A nanobody against a bacterial RNA-binding protein

The target is an RNA-binding protein from bacteria, possibly a single domain of it.

Target sequence: MYTLEYMTNKRKGERVDILLKKLQIVKSREKAKHACENGRVFVNDTRVKASRIVNSGDTIRLTLNQKDVLYEIIDIPELKNIKKSDVMKYYKIVGENE

Starting nanobody, numbered sequentially along the chain: QVKLEESGGGSVQAGGSLRLSCAASGHTGSFDIAGWFRQVPGKEREGVARILRKFSYPWYADSVRDRFTISQDNAKNTVYLQMNSLKLEDTAIYYCTLPPPPDEDDPSTYGVWGQGTQVTVSS

Predicted starting complex, target first:
Amino acid sequence: MYTLEYMTNKRKGERVDILLKKLQIVKSREKAKHACENGRVFVNDTRVKASRIVNSGDTIRLTLNQKDVLYEIIDIPELKNIKKSDVMKYYKIVGENE
Amino acid sequence: QVKLEESGGGSVQAGGSLRLSCAASGHTGSFDIAGWFRQVPGKEREGVARILRKFSYPWYADSVRDRFTISQDNAKNTVYLQMNSLKLEDTAIYYCTLPPPPDEDDPSTYGVWGQGTQVTVSS
């Protein structure tokens, strides 16, 4: 019984600024880019630029309004627009505090 | 001033287990990450495991995934590395560290490091 094998078959990357917007974690790509410039975005525990490519299995830590949230990326969406009800198919929150 | 002291190293047969400890003295509240690196003499050091301390969220190098477990005890200011199913290739000096937050523009950043503890795996 090897459930992990079929859960993680696809691997492709996306820029962190685009991904944060696609997943509706931030409202705009410009806000995501600004967060990166201000040192508020970490991928796999490393401070990154907005152009950093994020892959399935990576973590993103984002600090907004004095709240830290740690996301684990399950999959990278292929679609340009994602229904709000579907975004949680692509990530899970694995840590959150103020 | 923060100091780190590793312990728990030694010699073990392949397939065996060891538990490394890293005790910190001083105030460590500003360090987001605690980690373990290892180095075979003459080679570059490599990351083994790290823990994002605020969330107790671990990361492991592929070579040790499912065999090693990093953990922490905040009350004792101590980070642990449980090493199971040890292989000859795991022979190295193991260092614990409290690095400053890494930056992709300067990935070679070093923080506070311990003196290292030898792990030797024999057949």

Every structure and every effect on binding described here is a computed prediction, not a measurement.

Mutant 1. D32->Q + Y110->D is a better predicted binder than the starting design and becomes the baseline. In CDR1, D32 forms a salt bridge with target R61, and the neutral glutamine replaces it with a hydrogen bond. Position 110, in CDR3, makes no lasting target contact either way. The contacts do not reveal which change helps.

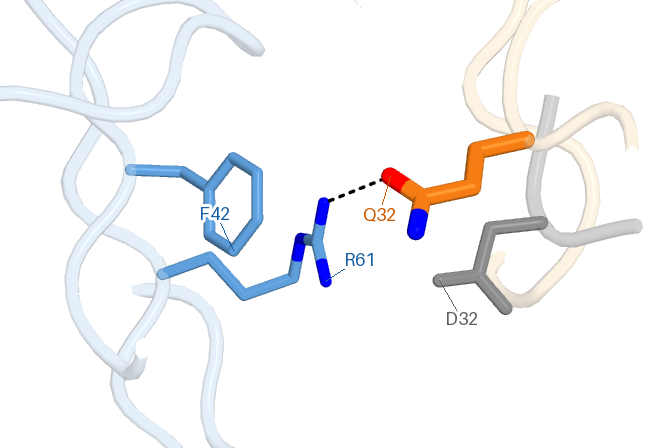
D32->Q near target F42 and R61, with the old side chain gray, the new one orange and target residues blue. The close-ups each come from a single predicted structure, whose polar contacts are dashed; the text goes by what most predictions agree on, which may be fewer bonds.

Mutant 2. L52->G gives a far poorer predicted binder. In the baseline, this CDR2 leucine rests against target R61 and L70; with glycine, the nanobody cannot be placed with confidence. Removing the side chain probably leaves a gap in the nonpolar packing and may loosen the loop.

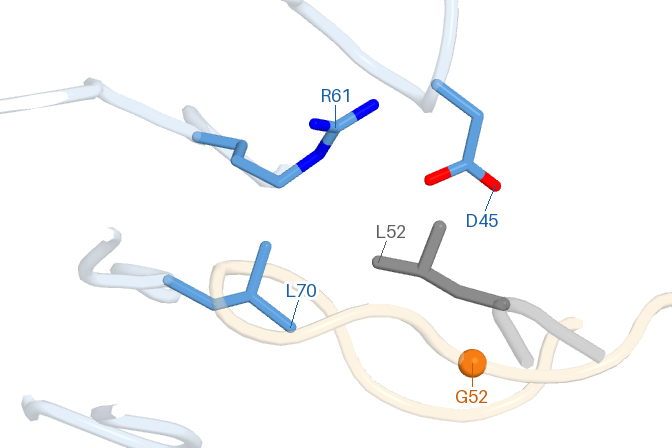
L52->G, overlaid on the baseline pose, with target D45, R61 and L70.

Mutant 3. With R50->T + D105->G, we get a far poorer predicted binder and no reliable pose. R50 in CDR2 normally forms a salt bridge with target D45, as D105 in CDR3 does with target K49. Both replacements are uncharged, so either lost pairing could be responsible.

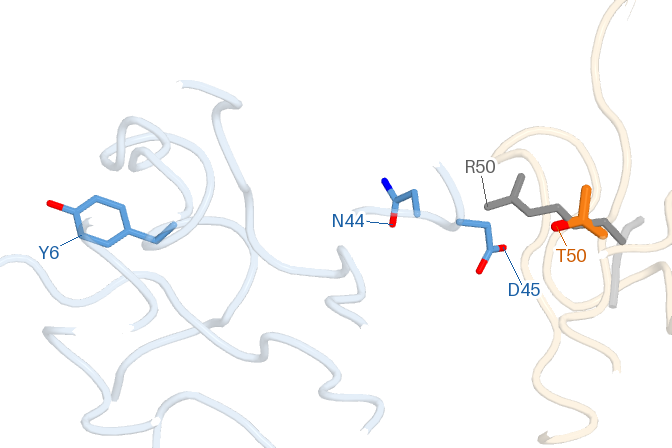
R50->T with target Y6, N44 and D45.

Mutant 4. R50->S + L52->I is also a far poorer predicted binder, with an uncertain placement. Serine lacks the reach and charge that pair R50 with target D45. Isoleucine stays hydrophobic but branches nearer the backbone, which may fit less well against target R61 and L70.

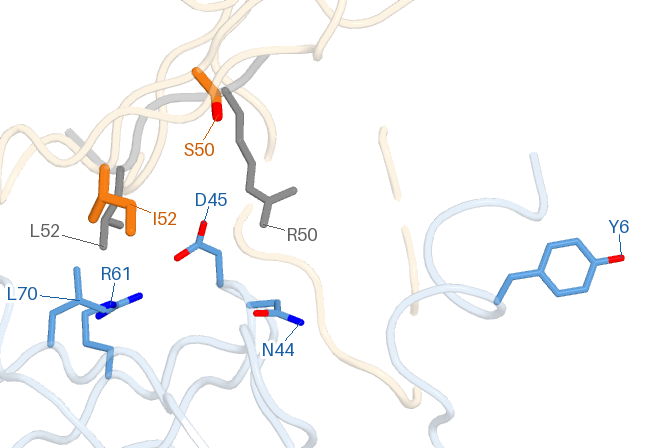
L52->I and R50->S with target Y6, N44, D45, R61 and L70.

Mutant 5. Q32->W + W59->L + D105->Q yields a far poorer predicted binder, without a trustworthy complex. A bulky ring replaces the amide that hydrogen-bonds to target R61, and position 105 loses the charge that pairs with target K49. The nanobody's W59 has no steady target contact, though it might support CDR2.

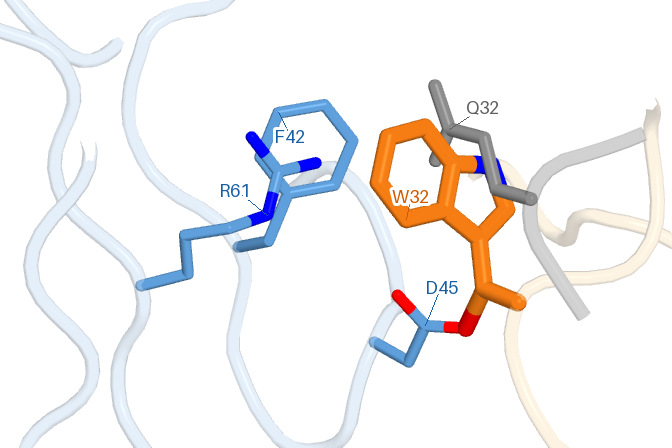
Q32->W with target F42, D45 and R61.

Mutant 6. The combination I33->W + Y57->H + P101->A is a far poorer predicted binder, and its pose is unresolved. In the baseline, Y57 in CDR2 lies across target T59, L70 and V94 and hydrogen-bonds to target E72; the smaller histidine may be unable to do both. Tryptophan could also crowd target D45, which I33 in CDR1 touches. P101, in CDR3, has no persistent contact to lose.

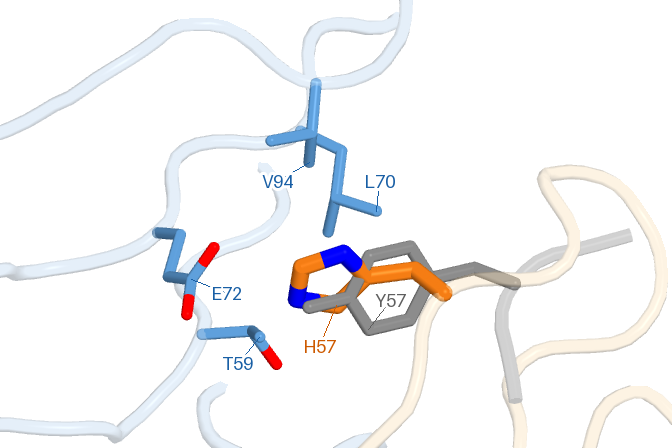
Y57->H with target T59, L70, E72 and V94.

Mutant 7. F55->N + Y57->K makes a far poorer predicted binder, with no dependable placement. F55 in CDR2 normally nestles among target R61, D68, L70, G95 and E96, with Y57 covering the neighboring patch. Replacing both rings with polar side chains probably strips away much of the packing around target L70.

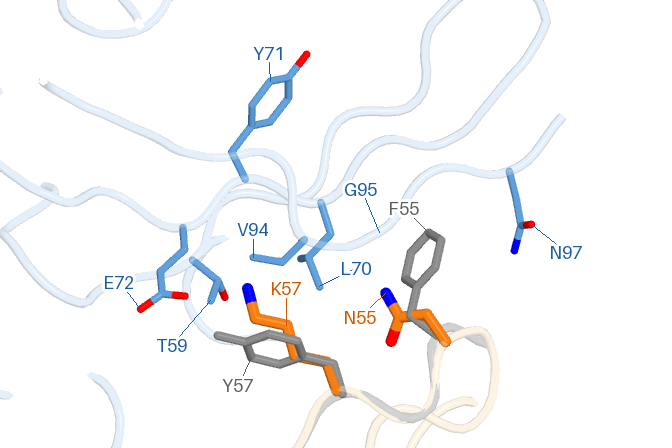
F55->N and Y57->K, overlaid on the baseline pose, with target T59, L70, Y71, E72, V94, G95 and N97.

Mutant 8. Y57->W + W59->F is a far poorer predicted binder, again without a clear pose. Both positions remain aromatic, but tryptophan is larger than tyrosine and lacks the hydroxyl suited to target E72. An indirect effect from position 59, which makes no stable contact in the baseline, is also possible.

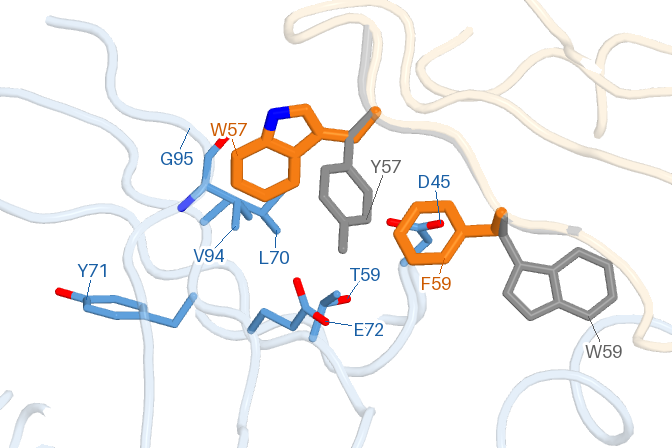
Y57->W and W59->F, overlaid on the baseline pose, with target D45, T59, L70, Y71, E72, V94 and G95.

Mutant 9. From I33->L + R50->Y + T109->D comes a far poorer predicted binder whose position is uncertain. I33 and R50 both meet target D45 in the baseline, while T109 in CDR3 has no regular partner. Tyrosine is large but cannot form a salt bridge, a plausible cost among the three changes.

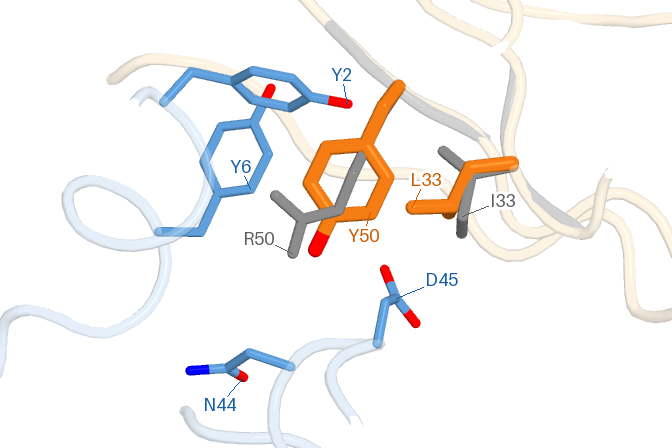
R50->Y and I33->L, overlaid on the baseline pose, with target Y2, Y6, N44 and D45.

Mutant 10. K54->N + P99->F + E104->D is a far better predicted binder and becomes the baseline. In CDR3, the shorter D104 keeps the salt bridge to target R52, the backbone hydrogen bond with target R47 and the contact with target V48. It gives up a hydrogen bond to the backbone of target K49 but now fits against target T46 and R52.

In CDR2, position 54 exchanges its salt bridge with target D68 for a backbone hydrogen bond to target N97. Position 99 makes no steady contact before or after, yet nearby P101 now meets target F42, while I33 eases away from target D45. CDR3 may be seated more snugly, though no single change can take the credit.

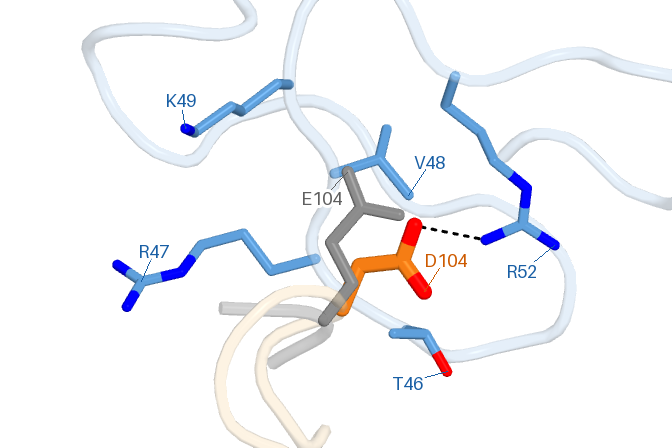
E104->D with target T46, R47, V48, K49 and R52.

Mutant 11. N54->S + Y57->L gives a far poorer predicted binder that cannot be positioned reliably. Leucine is hydrophobic, but it lacks tyrosine's flat ring and cannot hydrogen-bond to target E72. Serine might also disturb the backbone hydrogen bond between position 54 and target N97.

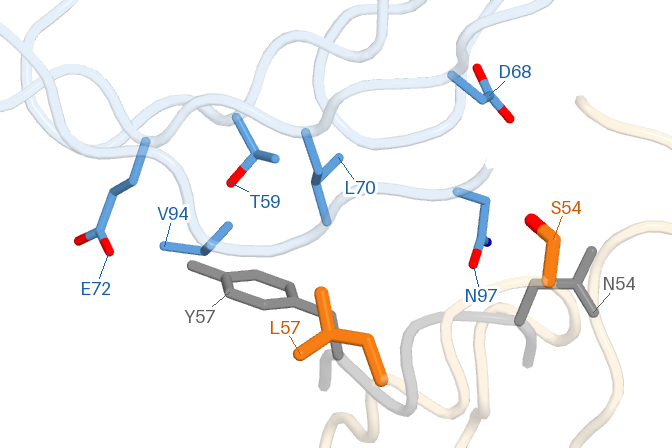
Y57->L and N54->S with target T59, D68, L70, E72, V94 and N97.

Mutant 12. With L52->Y + Y57->V + D104->S, the result is a far poorer predicted binder and an undetermined pose. Around target L70, one side chain grows and another shrinks, which may spoil the fit. Serine also removes the charge that pairs with target R52.

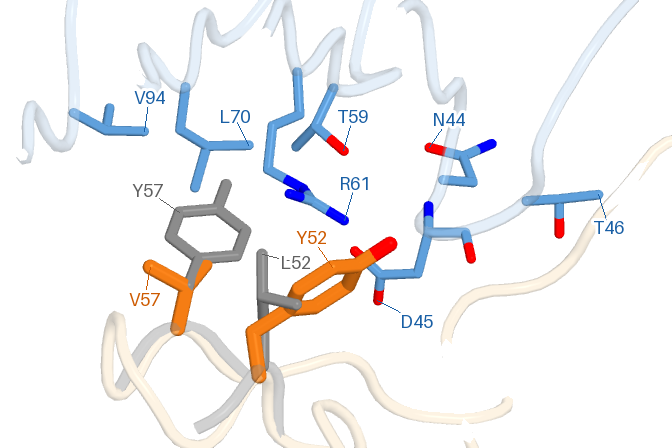
Y57->V and L52->Y, overlaid on the baseline pose, with target N44, D45, T46, T59, R61, L70 and V94.

Mutant 13. N54->K is a better predicted binder and is carried forward as the baseline. The restored lysine lies against target D68 and renews the salt bridge, apparently outweighing the loss of the hydrogen bond to target N97 and of F55's contact with target R61. This suggests that mutant 10 owes its gain to P99->F, E104->D or both.

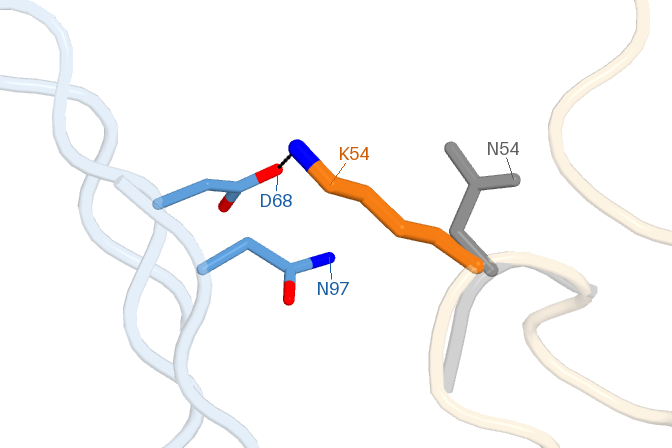
N54->K with target D68 and N97.

Mutant 14. I33->W + K54->R + Y57->H produces a far poorer predicted binder, with no convincing placement. Arginine keeps the charge that suits target D68, although its shape differs. The other changes also appear in mutant 6, so suspicion falls on added bulk near target D45 or the loss of tyrosine beside target E72.

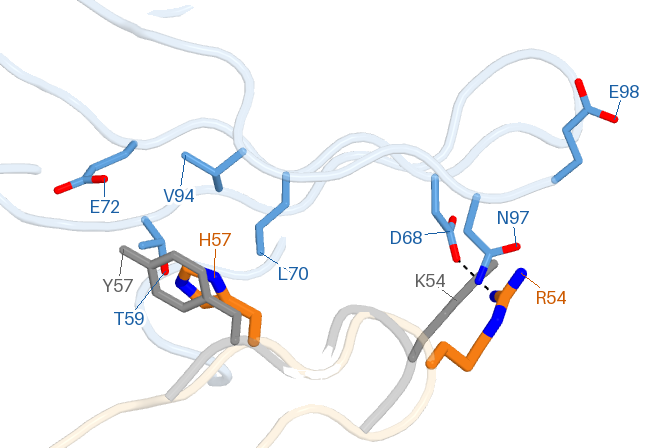
Y57->H and K54->R with target T59, D68, L70, E72, V94, N97 and E98.

Mutant 15. R50->E + L52->E + F55->N is a far poorer predicted binder, and no settled pose emerges. Baseline R50 pairs with target D45 and hydrogen-bonds to the backbone of target N44; glutamate would be expected to repel that aspartate. The other changes put polar groups where L52 and F55 cover target L70.

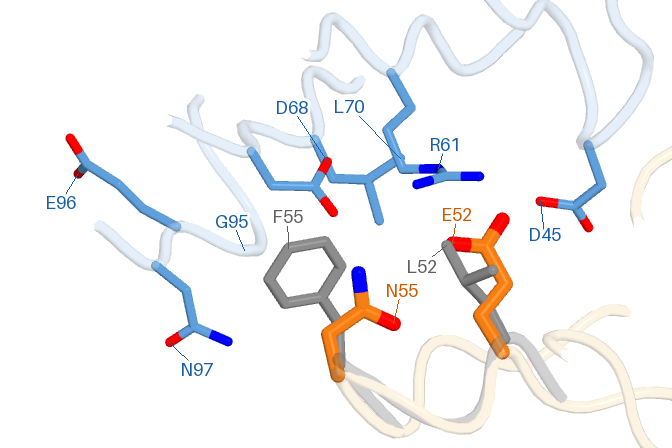
F55->N and L52->E, overlaid on the baseline pose, with target D45, R61, D68, L70, G95, E96 and N97.

Mutant 16. I33->S leaves us with a far poorer predicted binder. Isoleucine and serine alike only graze target D45, and the nanobody's D104 loses its contact with target T46. These small differences hardly explain so large a drop; isoleucine may help hold the binding loops in shape.

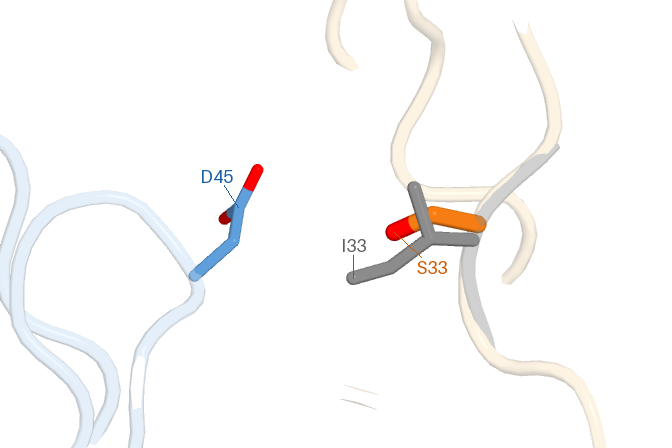
I33->S with target D45.

The best design overall is mutant 13, which carries D32->Q + P99->F + E104->D + Y110->D. It is a far better predicted binder than the start, with a confidently modelled interface.

Final sequence: QVKLEESGGGSVQAGGSLRLSCAASGHTGSFQIAGWFRQVPGKEREGVARILRKFSYPWYADSVRDRFTISQDNAKNTVYLQMNSLKLEDTAIYYCTLFPPPDDDDPSTDGVWGQGTQVTVSS

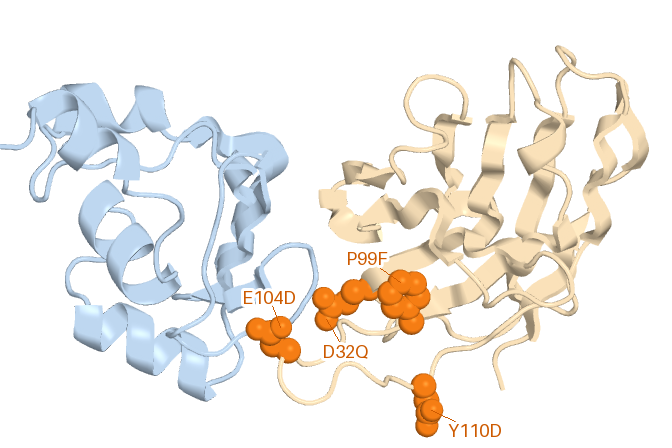
The final complex, with the target pale blue, the nanobody pale orange and side chains that differ from the start as orange spheres.

So what does this target want? On its strands, the predictions favor nonpolar cover for L70, supplied by the nanobody's L52, F55 and Y57, with the tyrosine also hydrogen-bonding to target E72. Around that patch, they favor nanobody R50 opposite target D45, K54 opposite target D68, and Q32 offering a hydrogen bond to target R61.

Along the target's basic loop, the predictions favor an acidic CDR3: D103, D104 and D105 pair with target R47, R52 and K49, respectively. P102 and D104 add backbone hydrogen bonds to target R47, and P101 rests against target F42.

The predictions argue against removing the side chain at 52 or trading I33 for serine, despite how little I33 touches the target. They also discourage replacing R50, F55 or Y57 and neutralizing the CDR3 acids, although that evidence comes only from combined changes. Even similar side chains in CDR2 appear in far poorer predicted binders, so shape probably matters here as well as chemical class.